Notes on a minibinder for a BlaI/MecI/CopY family transcriptional regulator

The target was a BlaI/MecI/CopY family transcriptional regulator from Armatimonadota bacterium, and the binder was a minibinder of 63 residues.

Target sequence: MRDKSLGEQAQAVLRYIAERNGATVGEVVEGFGEPQGLSRSTVVTVMDRLRAQGYLTREKDADGVFRYVPAQPQEELLGWLISRFVEKTLAGRLTALSVYFTRSTKLTDGEKTELNRLLAKMENDNGE

Starting binder sequence: MEKSLWDRYEEVQEKYKEYDKLENELKKKGYASDEESKELEKKLNEFFDAPLLFFKQFLRATR

The predicted pose of the binder on its target:
Amino acid sequence: MRDKSLGEQAQAVLRYIAERNGATVGEVVEGFGEPQGLSRSTVVTVMDRLRAQGYLTREKDADGVFRYVPAQPQEELLGWLISRFVEKTLAGRLTALSVYFTRSTKLTDGEKTELNRLLAKMENDNGE
Amino acid sequence: MEKSLWDRYEEVQEKYKEYDKLENELKKKGYASDEESKELEKKLNEFFDAPLLFFKQFLRATR
């Protein structure tokens, strides 16, 4: 269950909500869904899936309408998303990615050190 | 103005899709020429560049 990455549609909805620090279903339908040709029921399904997966929580506003909000600050959500993506797509290739970072001219020595520490953490977490 | 972390994350996925598509096409063929192998390596490096840029920006945002 934790292993499923987000589909593109779910990611776009999450981004829309995260950039606004929360939204109701109606706000997402009007601002995101309708321009994309998505039904209200599709938007509701996606938003509830994001909540079930831990990306959003919901709370009732003063009008009794649920407002879906990011479960974590945006940087933490993105850190979590990229880590899961890297773990799923680069399993068995983390050494190759480390070599690529080490050879890069786009990174300082300090950045290479920090990124390789992050990759080592991902490898250990994946080996749990 | 620099790309957002969201834009960087989406770019990582796009580059992975490009690599994955070529890898699957070559896997279905069963063999790859030297030229096709070089193209696959090029796509892999293009993919690796995307998380590199994401994490570089991520570290700045969280420090």

Every structure and every binding effect described here was computed, and none was measured in the laboratory.

The first mutant carried R63K, in the loop at the binder's C-terminal end, and its predicted effect was neutral. In the starting design, R63 made only slight contact with the target's E114, and K63 made no lasting contact with the target at all. Both side chains are positively charged, and there was little interaction to lose, which probably explains the flat result. The mutation was not carried forward, so the starting design remained the current lead.

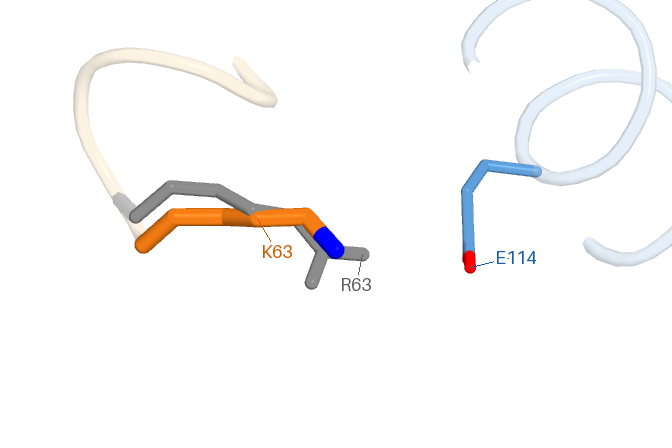
Close-up of R63K, with the old side chain in gray, the new one in orange and the target's E114 in blue. Throughout, dashed lines are the polar contacts of just the one model drawn; the discussion ignores those that don't recur across predictions.

The next mutant, F48G, changed a residue in the binder's helix 2, and predicted binding was weaker than for the current lead. F48 had rested its aromatic ring against the target's L90, A96, L97 and Y100. Glycine has no side chain to put there, and G48 kept only slight contact with the target's Y100 and F101. The likely cause is the loss of nonpolar surface against a largely nonpolar patch. F48 was kept.

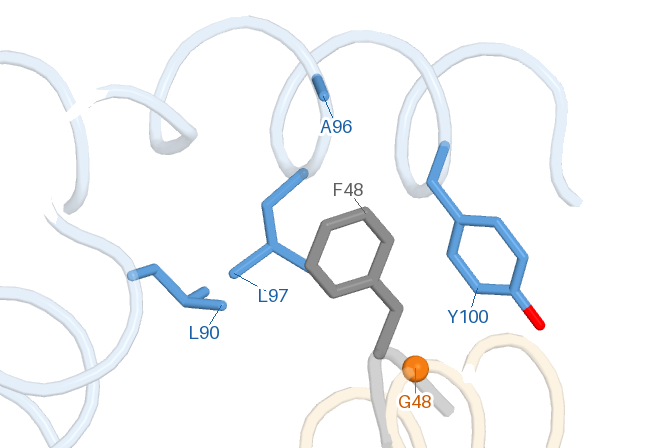
Close-up of F48G with the target's L90, A96, L97 and Y100.

Three mutations were then made together: Y9F in helix 1, and N45L and F58Y in helix 2. The combination was predicted to be beneficial, and it became the current lead. Y9 had formed an H-bond to the target's Q11 and sat against Q11, L78, L81 and I82; F9 gave up the H-bond, kept those four neighbors and added F85. N45 had made a backbone H-bond to the target's Y100 as well as touching its side chain, and L45 kept only the side-chain contact. At position 58, phenylalanine had touched the target's E75 and G79, while tyrosine touched G79 alone. Elsewhere, the binder's W6 gained contact with the target's A18, and D49 no longer lay against Y100, though its H-bond to that residue remained. More nonpolar contact around F9 may have helped, but the three changes were not separated, so none can be given the credit.

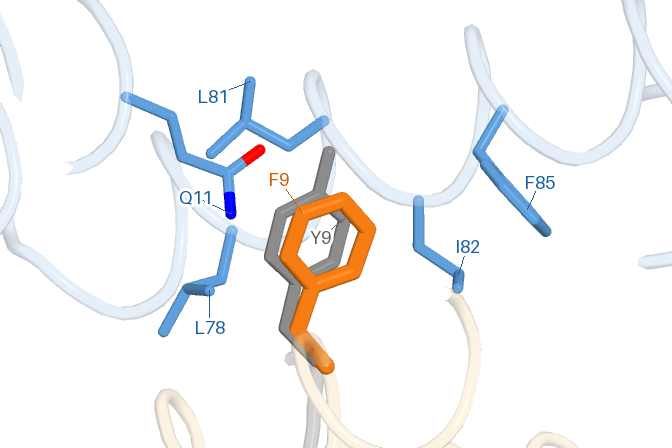
Close-up of Y9F with the target's Q11, L78, L81, I82 and F85.

Another triple mutant combined Y19E in helix 1 with F47Q and L59Y in helix 2. It was predicted to be strongly deleterious. In the current lead, Y19 grazed the target's R93, F47 sat against F85 and L90, and L59 against E114 and L115. The model could not place the mutant on the target with any confidence, so there are no new contacts to compare. F47Q put a polar side chain where a nonpolar one had met nonpolar neighbors, which may have contributed, but the result cannot be divided among the three mutations. None was carried forward.

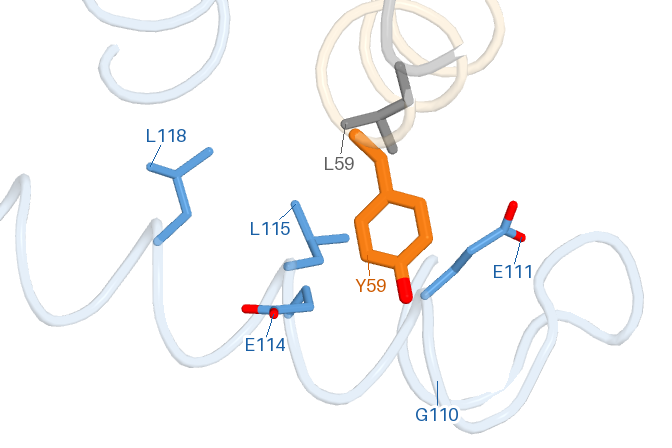
Close-up of L59Y with the target's G110, E111, E114, L115 and L118.

The mutant with D7N and V12M in helix 1 and F54M in helix 2 also had a large predicted loss against the current lead. D7 had formed a salt bridge with the target's R15; N7, which carries no charge, made an H-bond to it instead. M12 held the same two neighbors as V12, the target's I82 and F85. M54 kept I82 but lost the L78 contact that F54 had made. The binder's L5 also lost L78, W6 lost A18, and F48 exchanged A96 for L90. Replacing a salt bridge with a neutral H-bond could have weakened the modelled interaction, but this mutant alone cannot show which mutation mattered. The lead was unchanged.

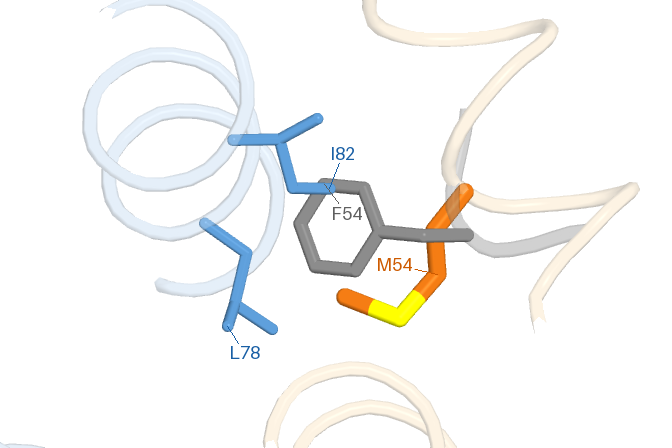
Close-up of F54M, with the old binder laid onto the new pose and the target's L78 and I82 drawn.

F47L, F48Y and L59P, all in helix 2, were tried together, and the modelled interaction became much weaker. The binder shifted on the target. L47 only grazed L90, where F47 had met both F85 and L90. Y48 touched the target's L97 and F101, losing A96 and Y100, and P59 had no lasting contact in place of L59's contacts with E114 and L115. Away from these sites, Y16 gained L90, while W6 lost A18, V12 lost I82 and D49 lost its H-bond to Y100. Proline fits poorly inside a helix, so L59P is a plausible contributor to the shift, though the combination cannot prove it. All three original residues stayed.

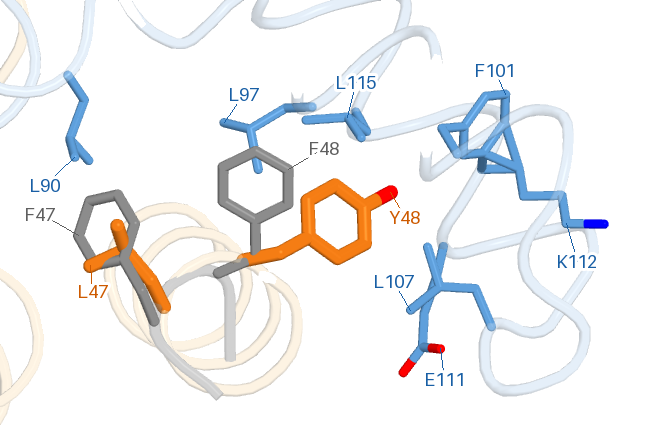
Close-up of F48Y and F47L, with the old binder laid onto the new pose and the target's L90, L97, F101, L107, E111, K112 and L115 drawn.

L52K, a single mutation in helix 2, was strongly deleterious by prediction. L52 had lain against the target's Y100, F101, K106 and L107, and K52 kept only F101. Nearby, F48 lost A96, D49 lost its salt bridge with K106, and Y58 lost G79. A charged side chain is probably a poor replacement for a nonpolar one beside F101 and L107. L52 remained in the current lead.

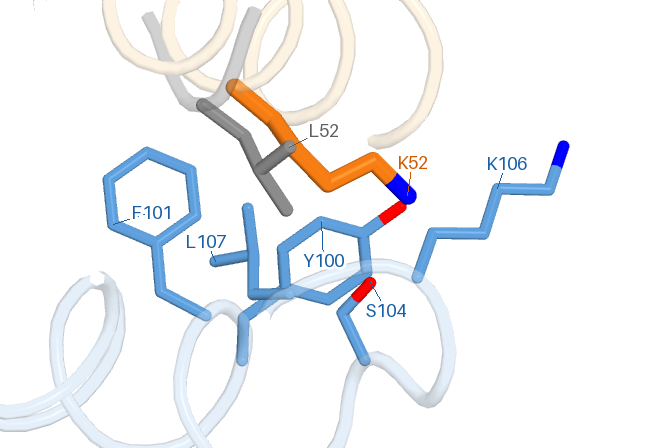
Close-up of L52K with the target's Y100, F101, S104, K106 and L107.

The P51L mutant changed a neighboring position in helix 2. Its predicted gain was large, and it replaced the current lead. P51 had made only slight contact with the target's L97 and F101, whereas L51 settled against I82 and L97. F48 also gained L90, and D49 regained its contact with the side chain of Y100. The simplest reading is that leucine offered more nonpolar surface to nonpolar target residues. Because this was the only mutation, the predicted gain belongs to it.

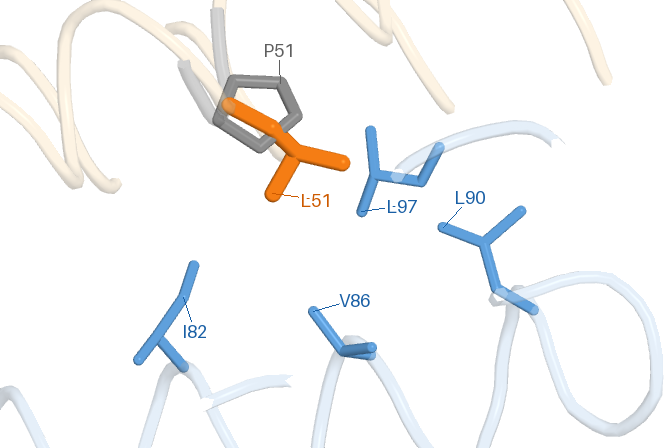
Close-up of P51L with the target's I82, V86, L90 and L97.

W6E, in helix 1, was tried on the new lead, and predicted binding was far weaker. W6 had covered the target's L14, R15, Q74, L78 and L81 and formed an H-bond to Q74. E6 kept that H-bond but none of the side-chain packing. New contacts appeared elsewhere, from L5 to E75, L51 to V86 and F54 to G79. Against them, D7 lost its salt bridge with R15, F9 lost its packing against Q11, and Q13 lost its H-bond to Q11. The retained H-bond evidently did not make up for the missing bulk and nonpolar surface of tryptophan. W6 was kept.

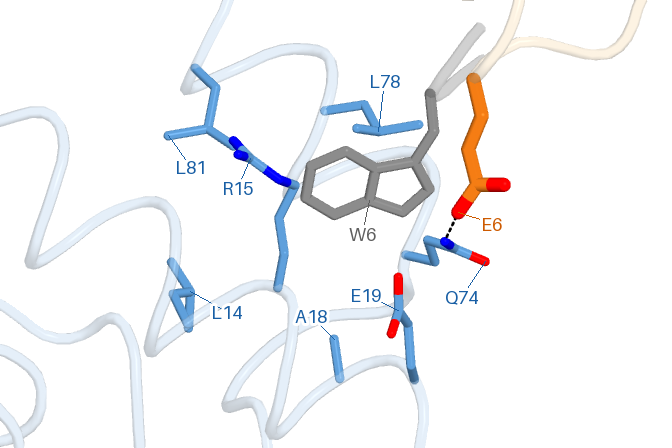
Close-up of W6E with the target's L14, R15, A18, E19, Q74, L78 and L81.

L52D returned to position 52, this time with a negative charge, and its predicted effect was strongly negative. D52 gained H-bonds to the target's Y100 and S104, plus a backbone H-bond to Y100. It still touched Y100 and K106 and added S104, but lost the F101 and L107 contacts of L52. Around it, F48 exchanged L90 and A96 for V99, L45 lost Y100, and both L51 and F55 gained Y100. New polar contacts did not rescue the prediction, and the loss of a nonpolar side chain is the explanation that also fits lysine here. L52 stayed in place.

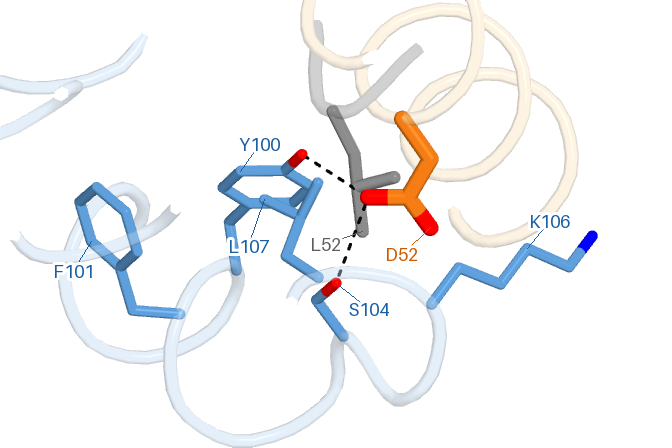
Close-up of L52D with the target's Y100, F101, S104, K106 and L107.

With Y58I, in helix 2, the prediction was for weaker binding than the current lead. Y58 had rested against the target's G79; I58 met E75 instead, and the binder's A61 also gained contact with E75. A purely nonpolar side chain is not an obvious partner for a charged glutamate, which may be part of the reason. Y58 was retained.

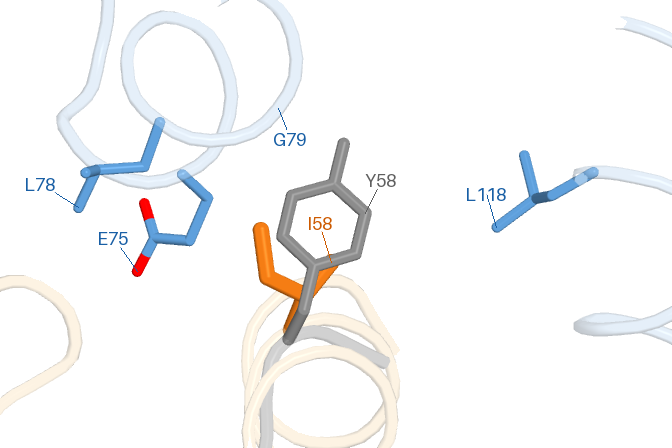
Close-up of Y58I with the target's E75, L78, G79 and L118.

L45M, also in helix 2, left predicted binding about level with the current lead. Both L45 and M45 lay against the target's Y100, and no other contact changed. Leucine and methionine are both nonpolar and similar in size, which fits the neutral result. The lead kept L45.

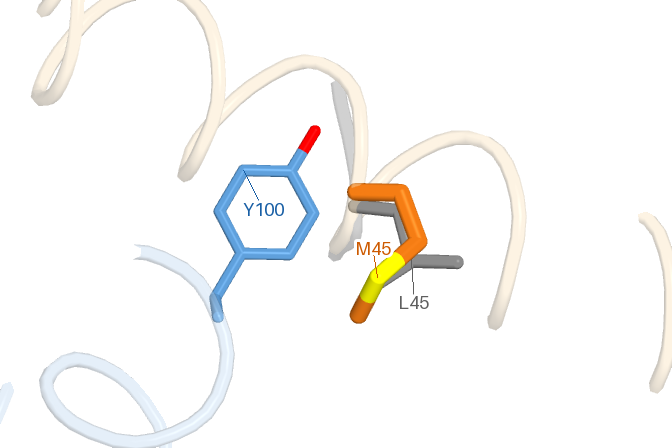
Close-up of L45M with the target's Y100.

F54M, seen earlier as part of a triple mutant, was now tested alone in helix 2, and it was predicted to be deleterious. As before, M54 kept the target's I82 and lost L78. The surroundings rearranged too. F48 lost L90, L51 exchanged I82 for L90, and L52 lost K106, while F55 gained L119 and Y58 gained L118. The aromatic ring of F54 probably covers this nonpolar site better than methionine's flexible chain. F54 stayed.

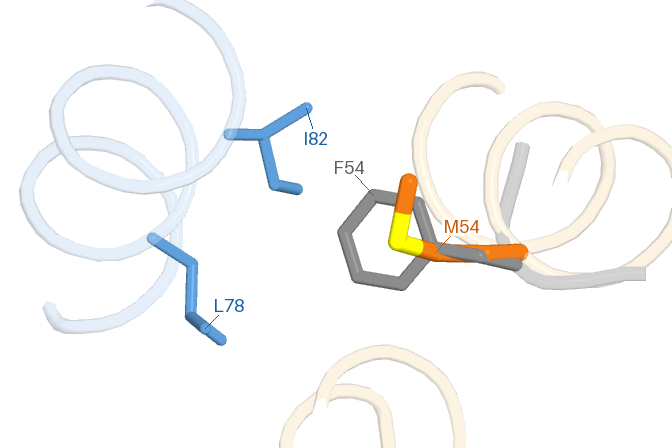
Close-up of F54M with the target's L78 and I82.

W6Q put an uncharged polar residue at position 6 in helix 1. The predicted loss was large. Of W6's contacts, Q6 kept only the one with the target's L78, and the H-bond to Q74 disappeared. Both D7 and E10 lost their salt bridges with R15, and F9 lost Q11. L5, L51 and F54 gained E75, V86 and G79, respectively. Since glutamine is neutral, charge alone cannot explain the poor predictions at this position; lost bulk and nonpolar surface fit both replacements. W6 was again kept.

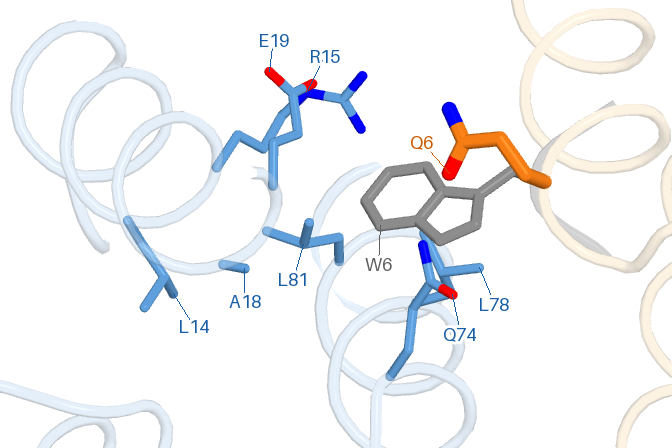
Close-up of W6Q with the target's L14, R15, A18, E19, Q74, L78 and L81.

K17S in helix 1 was combined with D49E and L51A in helix 2, and the modelled interaction became far weaker. S17 had no lasting contact in place of K17's salt bridge with the target's E8. E49 preserved the H-bond to Y100 and the salt bridge with K106, and also lay against K106. A51 merely brushed F101, having lost the I82 and L97 contacts of L51. L52 lost K106, while A61 gained E75. Alanine's smaller side chain offers less nonpolar contact than leucine, a likely contributor, but the loss of K17 came in the same mutant and the effects were not separated. The current lead was unaltered.

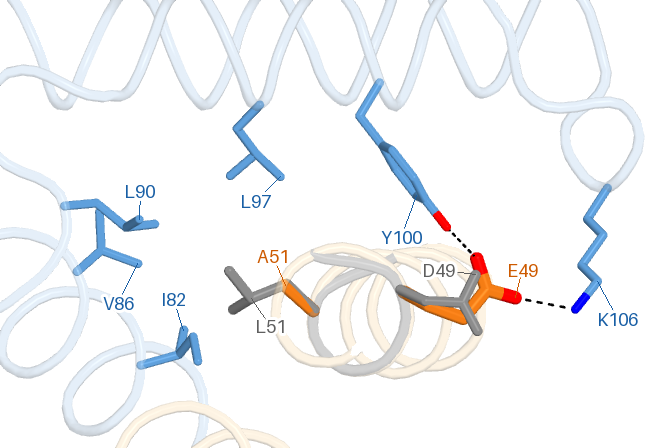
Close-up of D49E and L51A with the target's I82, V86, L90, L97, Y100 and K106.

F9M, in helix 1, was predicted to be neutral. F9 had touched the target's Q11, L78, L81 and I82; M9 kept the last three and exchanged Q11 for F85. Both side chains are sizable and nonpolar, so either could plausibly serve this mostly nonpolar site. F9 remained in the lead.

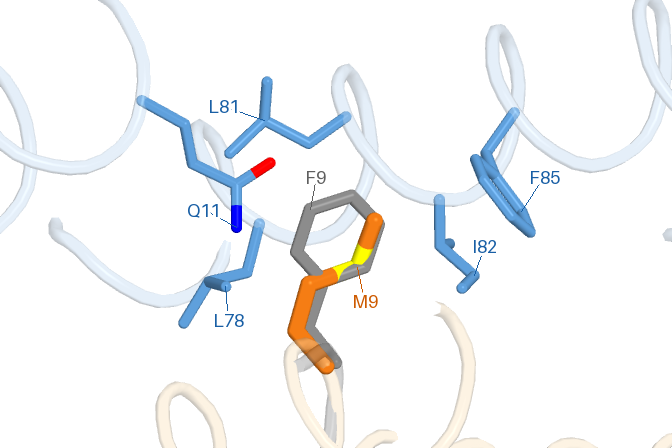
Close-up of F9M with the target's Q11, L78, L81, I82 and F85.

One further mutant joined D7W and Q13H in helix 1 to Y58L in helix 2, and it was predicted to bind less well than the current lead. W7 lost the salt bridge with the target's R15 and found no lasting contact. H13 kept F85 but lost the H-bond to Q11. L58 held G79 and added E75. The unmutated W6 lost L14 and L81, and L51 exchanged I82 for V86, while L5 gained E75 and F54 gained G79. Losing the acid that faced R15 may have hurt, but the three mutations cannot be told apart. None was adopted.

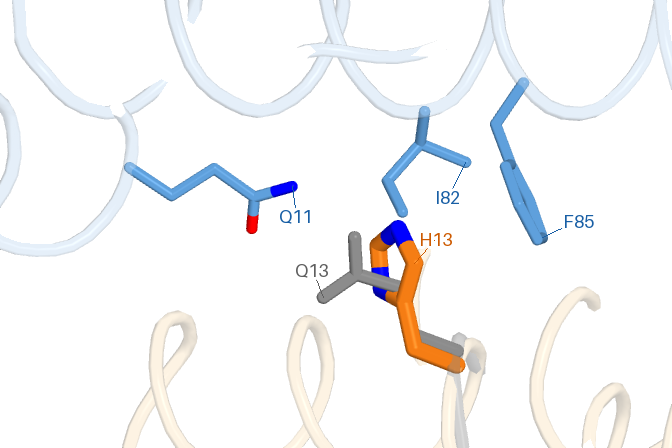
Close-up of Q13H with the target's Q11, I82 and F85.

The best design overall was therefore the P51L mutant, which differed from the starting binder by Y9F, N45L, P51L and F58Y. Its predicted binding was far stronger than the starting design's, and its modelled interface was confident.

Final binder sequence: MEKSLWDRFEEVQEKYKEYDKLENELKKKGYASDEESKELEKKLLEFFDALLLFFKQYLRATR

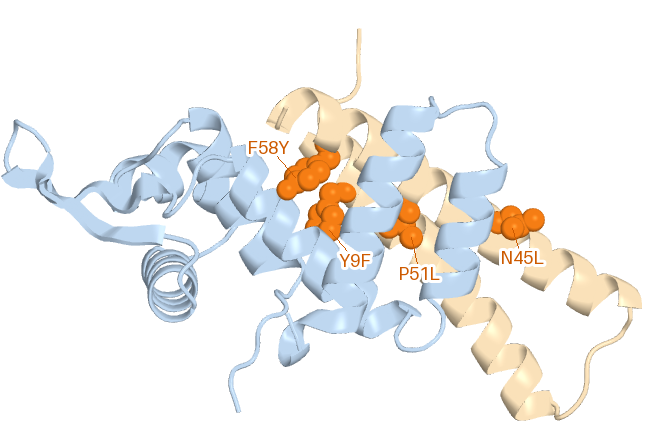
The whole final complex, with the target in pale blue, the binder in pale orange and the side chains that differ from the start shown as orange spheres.

For this target, the predictions favor a binder that lays two helices with broad nonpolar surfaces across its own helices. Position 6 calls for tryptophan over the target's L14, L78 and L81, since both glutamate and glutamine were predicted to be much worse. Position 52 calls for leucine beside F101 and L107; neither lysine nor aspartate was a good substitute, even when aspartate gained H-bonds. At position 51, leucine was far better than proline by prediction, and reached I82 and L97. Phenylalanine was favored over glycine at 48 and over methionine at 54. Positions 9 and 45 look more forgiving: phenylalanine and methionine were level at 9, as were leucine and methionine at 45. Tyrosine was preferred to isoleucine at 58, while changing R63 to lysine made no clear difference.

Charge seems useful where it has a partner. D7 and E10 face the target's R15, D49 faces K106, K17 faces E8 and K56 faces E111. These pairs are sensible to keep, but changes at 7, 17 and 49 were tested only in combinations, and E10 and K56 were never changed, so their separate value is unproven. The same doubt covers F47 and L59, whose replacements always came in groups. The main things to avoid are polar or charged side chains at positions 6 and 52, and trading nonpolar coverage for a few new H-bonds there.